# Tuning a nanobody against fish interleukin-8

The target is interleukin-8 from a teleost fish: MCLKLESRVIPQNSLRSVEIFPKGSHCKNTEVIAGLVSGEKICLNPQTMWVKKLIRFIEKKEKMIRKA

The starting binder is a nanobody, numbered sequentially rather than by an antibody scheme: QVQLVETGGGLVQPGGSLKLSCAASGSSVSFYNMGWYRQAPGKQRELVATMDVFGGIYSEDSVKGRFTISRDNAKNTVYLQMNSLKPEDTAVYYCNAIDFYPKYRNYWGQGTQVTVSS

Backbone model:
């Protein structure tokens, strides 16, 4: 459950992980959690364009992994 | 997993230019944060330039305006164009690919030597 959202673009060289928790019956909004190389975890704002691009990139990569 | 092979290093005079190539195999370069690092003798490996999965470019201040990172997805190759080379640019240059999804993975090439000397 994300209490605060980061709307600013996170440099990709700061990213260690990205987890997407889709909207569902227990969560009214999609949650996107970035783990930083610093060890910090932050919630990204899924309404920002760069996060939407990030989600699309991950979906494309999952599709390619599945084809393999 | 991706395998990276750097080429294009060599001996060049100050003020000269070189273009390094990082040929990738096993996976597309477009899925990785691609980067160039360098390590001079007796020094720590340092970041030179990166290109993120959206094509966003970062370069260290010491090389900004002189070095340009680029990517050719059709050739699955990342480049580093190095202009106005200085003796302090002498180092082994390494290609790096960082995968942050689904698992964090960090891949390195073997490196290519660049020597800038009169």
């Amino acid at each position: 459950m994300c209490l605060k959202l980061e709307s600013r673009v996170i440099p990709q060289n700061s990213l260690r992980s990205v987890e997407i928790f889709p909207k569902g019956s227990h969560c009214k909004n999609t949650e996107v959690i970035a783990g930083l190389v610093s060890g910090e975890k932050i919630c990204l704002n899924p309404q920002t364009m760069w996060v939407k691009k990030l989600i699309r990139f991950i979906e494309k990569k999952e599709k390619m992994i599945r084809k393999a | 997993q991706v395998q990276l092979v750097e080429t294009g290093g060599g001996l060049v005079q100050p003020g000269g230019s070189l273009k390094l190539s990082c040929a990738a195999s096993g996976s597309s370069v477009s899925f990785y944060n691609m980067g160039w690092y360098r390590q001079a003798p007796g020094k720590q490996r340092e970041l030179v330039a990166t290109m993120d999965v959206f094509g966003g470019i970062y370069s260290e201040d010491s090389v900004k305006g002189r070095f340009t990172i680029s990517r050719d997805n059709a050739k699955n190759t990342v480049y580093l164009q190095m202009n106005s080379l200085k003796p302090e640019d002498t180092a082994v240059y390494y290609c790096n690919a960082i995968d942050f999804y689904p698992k964090y993975r960090n891949y390195w090439g073997q490196g290519t030597q660049v020597t800038v000397s009169s």

All structures and binding effects here are inferred by computation, not observed in experiments.

## Design 1: S30H/F100L

With S30H/F100L, computed binding goes down relative to the starting nanobody, our first reference. In CDR3, Phe100 rests against the target's Leu15, Val18, Leu54 and Phe57. The smaller leucine keeps only Leu15 and picks up Arg16. Position 30 in CDR1 merely grazes target Phe57 with either side chain, so poorer filling of the hydrophobic patch is the likelier cause.

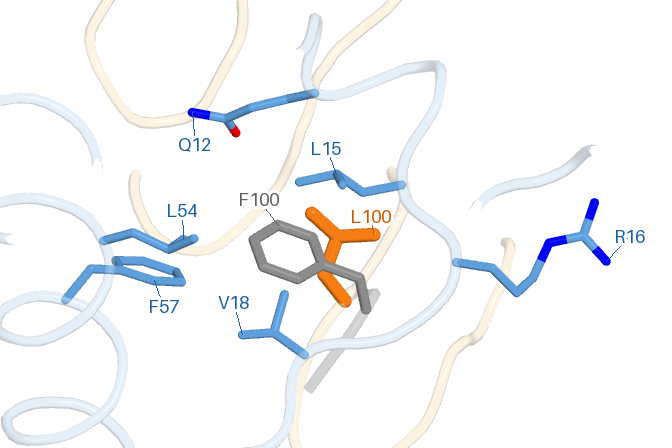
F100L near target Leu15, Arg16, Val18, Leu54 and Phe57, with the old side chain gray, the new one orange and target residues blue. Dashes in these pictures mark polar contacts in a single prediction; the discussion ignores those that don't recur across predictions.

## Design 2: D52E/P102G

The calculation strongly disfavors D52E/P102G. In the reference, Asp52 in CDR2 lies against target Gln12, and Pro102 in CDR3 against target Ile65. The variant has no reliable bound structure to inspect. A longer acid might fit poorly and glycine might loosen the loop, but the two effects cannot be separated.

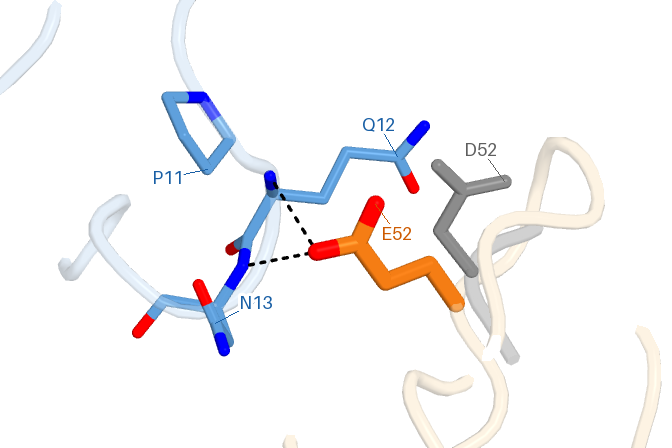
D52E beside target Pro11, Gln12 and Asn13.

## Design 3: V53I/F100R

Predicted affinity is lower for V53I/F100R. Isoleucine preserves Val53's contact with target Phe57, but its backbone no longer hydrogen bonds to Gln12. Arg100 forms hydrogen bonds with the backbone of target Leu15 and Val18, while giving up packing on Val18, Leu54 and Phe57. Among other shifts, binder Phe31 and Pro102 each lose a contact. The new polar interactions apparently do not make up for these losses.

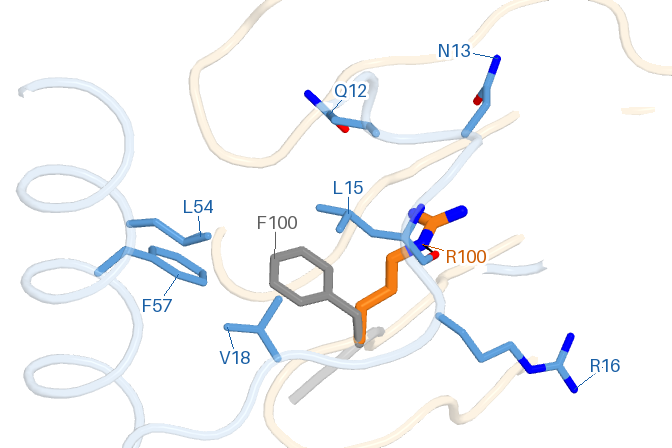
F100R among target Gln12, Leu15, Arg16, Val18, Leu54 and Phe57.

## Design 4: Y101W/Y104D

Y101W/Y104D, a pair in CDR3, is predicted to diminish binding. Tryptophan retains Tyr101's packing on target Ile58 and Glu62 and its backbone hydrogen bond to Lys61, but loses the hydrogen bond to Glu62. Asp104 forms a salt bridge with target Arg16, where tyrosine simply packed. Elsewhere, some contacts appear, while Val53's hydrogen bond and Pro102's packing vanish. A new salt bridge does not guarantee a net gain.

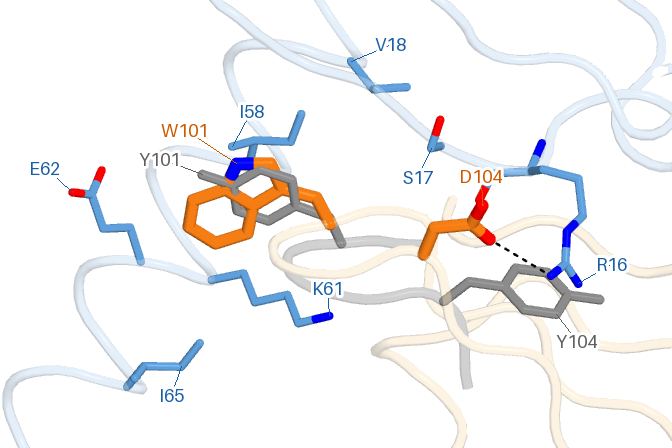
Y101W/Y104D with target Arg16, Ser17, Ile58, Lys61 and Glu62.

## Design 5: V53E

V53E sends computed binding sharply down, and no convincing complex emerges. Valine here packs on target Phe57 while its backbone bonds to Gln12. Glutamate probably places a charge where a compact, nonpolar group is needed, and would be costly to shield from water.

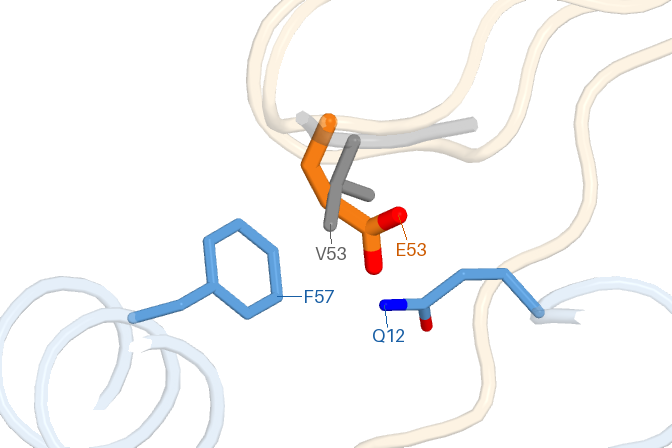
V53E next to target Gln12 and Phe57.

## Design 6: S30G/F100L

S30G/F100L is disfavored by the calculation. Gly30, like serine, hardly meets the target. Leu100 again contacts only target Leu15 and Arg16, and binder Val53 loses its hydrogen bond. The same result with two different residues at position 30 points toward F100L, though it is never tested alone.

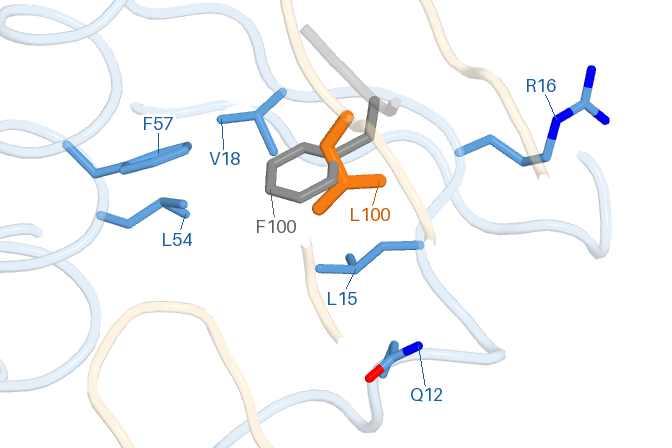
F100L with target Leu15, Arg16, Val18, Leu54 and Phe57.

## Design 7: N33K/Y101L

Predicted affinity is far lower with N33K/Y101L, and the binding arrangement becomes uncertain. Asn33 in CDR1 only brushes target Gln12 and Asn13, whereas Tyr101 engages Ile58, Lys61 and Glu62. Leucine lacks tyrosine's ring and hydroxyl, and lysine adds length and charge. Either change could be responsible.

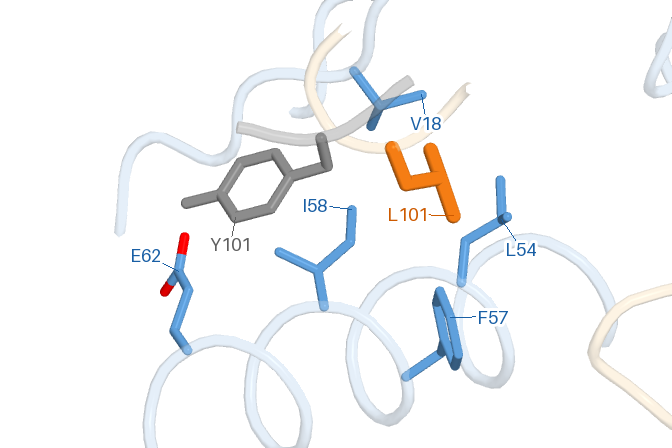
Y101L near target Val18, Phe57, Ile58 and Glu62.

## Design 8: F100M/Y104A

For F100M/Y104A, computed binding falls steeply, leaving no trustworthy model of the complex. CDR3 loses two rings at once, one from the hydrophobic patch and one from beside target Arg16. Flexible methionine and tiny alanine may be poor replacements for those broad, rigid surfaces.

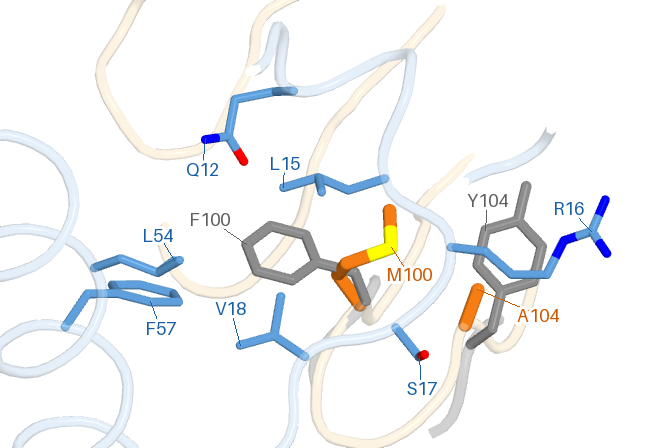
F100M/Y104A with target Leu15, Arg16, Val18, Leu54 and Phe57.

## Design 9: F54L/Y104P

F54L/Y104P lowers predicted affinity. Leucine in CDR2 keeps Phe54's contacts with target Lys53 and Leu54, and proline touches target Arg16 and Ser17. The losses lie elsewhere: binder Phe31 leaves target Phe57, Val53 loses its hydrogen bond, and Phe100 shifts from Leu15 toward Ser17 and the Val18 backbone. Keeping local contacts can still go with a disturbed overall fit.

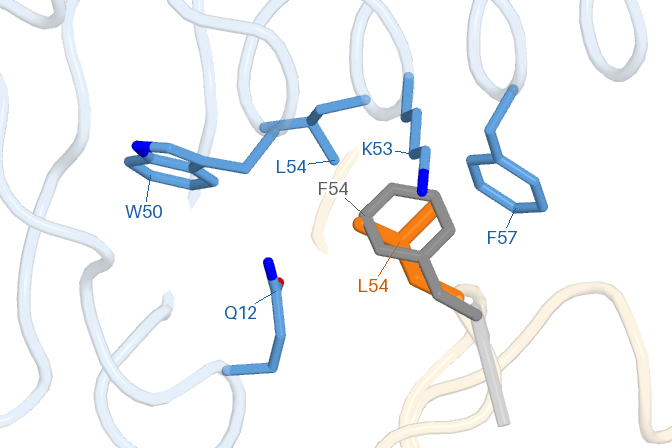
F54L near target Trp50, Lys53, Leu54 and Phe57.

## Design 10: Y104L

Computed binding goes down with Y104L alone. Leucine still packs on target Arg16 and adds a hydrogen bond between their backbones. Binder Phe100 and Tyr101 each gain a contact, but Pro102 slips off target Ile65. One plausible reading is that a flat ring suits arginine's planar, charged tip better than a branched chain does.

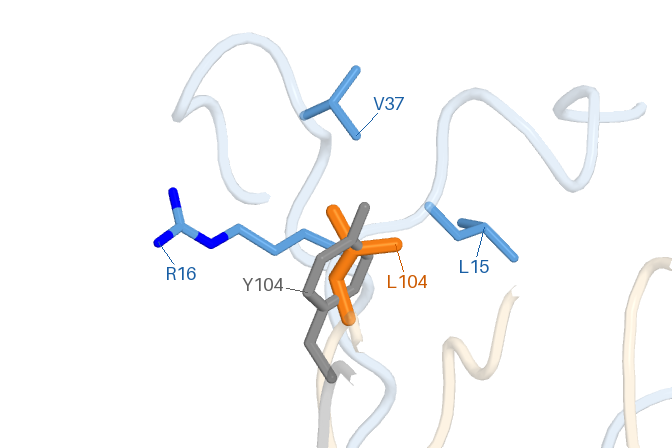
Y104L beside target Leu15, Arg16 and Val37.

## Design 11: Y104W

Y104W leaves predicted affinity about the same. Tryptophan lies against target Arg16 just as tyrosine does, suggesting that aromatic character matters more here than the particular ring. The starting nanobody remains the reference.

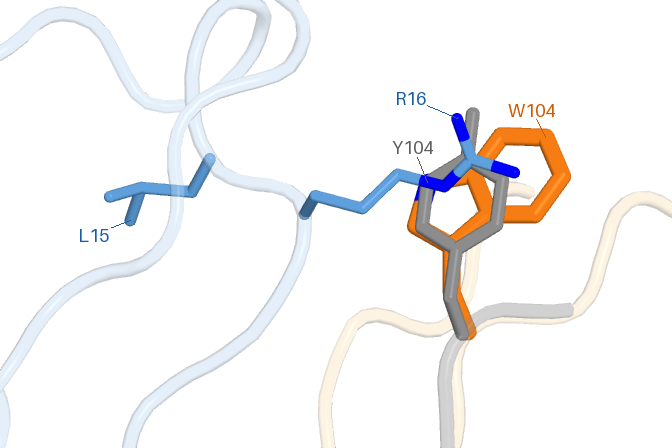
Y104W beside target Leu15 and Arg16.

## Design 12: F31W/N33L

F31W/N33L, both in CDR1, is predicted to boost binding. Trp31 keeps phenylalanine's contacts with target Phe57, Lys61 and Met64 and extends to Lys60. Its larger ring can cover more of this helix, where lysine stems offer nonpolar surface. Leu33 packs against target Gln12 and Asn13, which asparagine scarcely reached, and binder Phe100 also meets Gln12. Either substitution may contribute, and both are carried forward as the new reference.

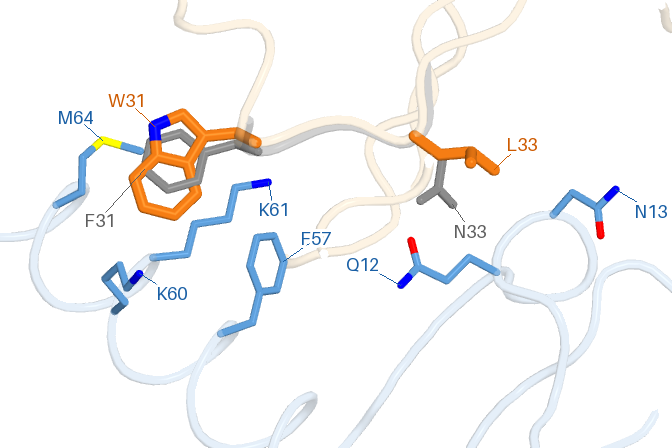
F31W/N33L with target Gln12, Asn13, Phe57, Lys60, Lys61 and Met64.

## Design 13: W31F/F54L

Against that reference, the calculation disfavors W31F/F54L. Returning position 31 to phenylalanine drops target Phe57 and Lys60, while leucine at binder position 54 keeps target Lys53 but loses target Leu54. Both side chains shrink and cover less of the helix, so neither can be singled out.

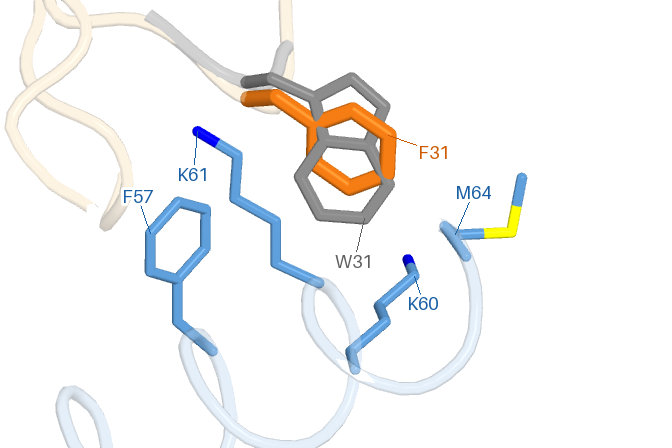
W31F against target Phe57, Lys60, Lys61 and Met64.

## Design 14: F100Y

With F100Y, computed binding is essentially unchanged. Tyrosine keeps packing on target Gln12, Leu15, Val18 and Leu54 and adds a hydrogen bond to Gln12. It loses target Phe57, which binder Phe54 now touches. The trade appears even, and the reference keeps Phe100.

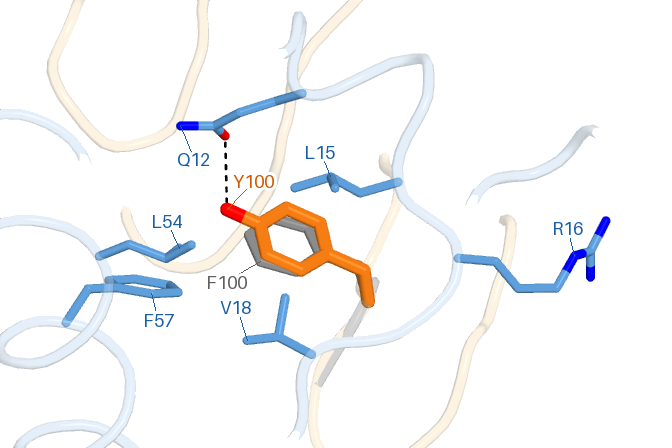
F100Y among target Gln12, Leu15, Val18, Leu54 and Phe57.

## Design 15: F100H/Y104W

Predicted affinity is lower for F100H/Y104W. His100 hydrogen bonds to the backbone of target Gln12 and Leu15, but abandons Val18, Leu54 and Phe57. Trp104 stays on target Arg16. Since Y104W was neutral in the earlier background, histidine is the likelier cause, its ring perhaps too small and polar for the patch.

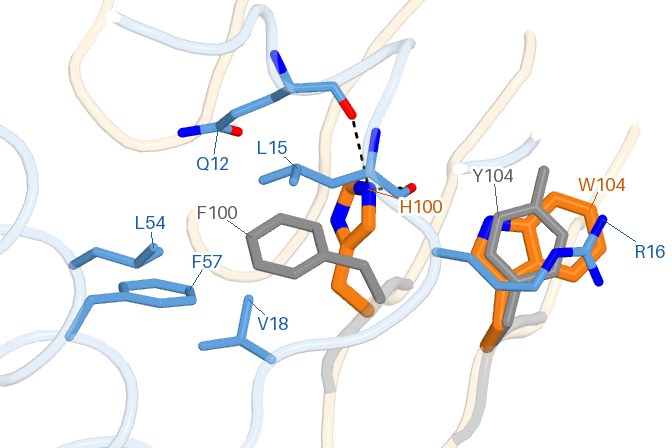
F100H, from F100H/Y104W, with target Gln12, Leu15, Val18, Leu54 and Phe57.

## Design 16: I98K

Computed binding goes up with I98K. In CDR3, Ile98 has no consistent target contact, and lysine only skims target Asn13. Binder Phe54 gains target Phe57, while Phe100 loses Gln12. These small shifts do not clearly explain the result. Lys98 is carried forward into the new reference.

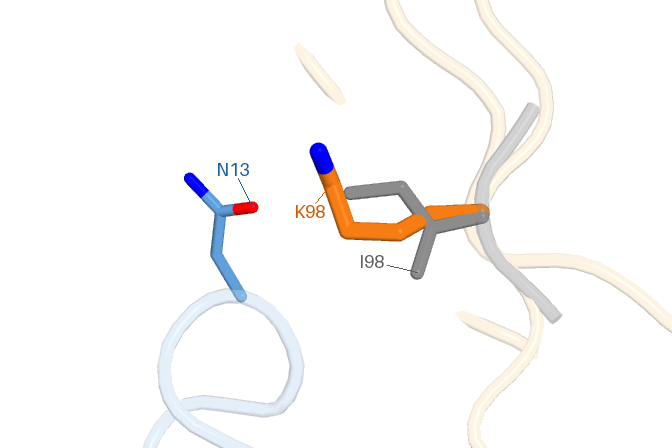
I98K near target Asn13.

## What the target wants

The best design overall is design 16, combining F31W/N33L/I98K. Its interface is confidently modelled, and its predicted affinity is far higher than the starting nanobody's.

Its sequence is: QVQLVETGGGLVQPGGSLKLSCAASGSSVSWYLMGWYRQAPGKQRELVATMDVFGGIYSEDSVKGRFTISRDNAKNTVYLQMNSLKPEDTAVYYCNAKDFYPKYRNYWGQGTQVTVSS

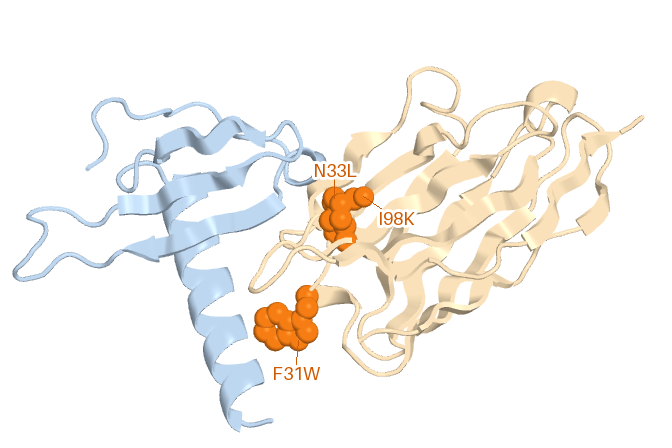
The final complex, with the target pale blue, the binder pale orange and side chains that differ from the start as orange spheres.

The predictions favor broad aromatic coverage around the target's Phe57. Binder position 100 does best with phenylalanine or tyrosine against Leu15, Val18 and Leu54. The binder's Trp31 and Phe54 cover the adjoining helix surface, Val53 supplies compact nonpolar packing and a backbone hydrogen bond to Gln12, and Leu33 fills in beside Gln12 and Asn13. Trp31 and Leu33 are supported as a pair, and Lys98 is favored for unclear reasons.

Farther along the helix, the favored designs retain the binder's Asp99 salt bridge to Lys61, Tyr101's hydrogen bond to Glu62 and Pro102's packing on Ile65, although none is tested alone. Position 104 prefers tyrosine or tryptophan against target Arg16.

The calculations argue against a negative charge at binder position 53, nonaromatic residues at 104, and trading the hydrophobic packing at 100 for polar contacts.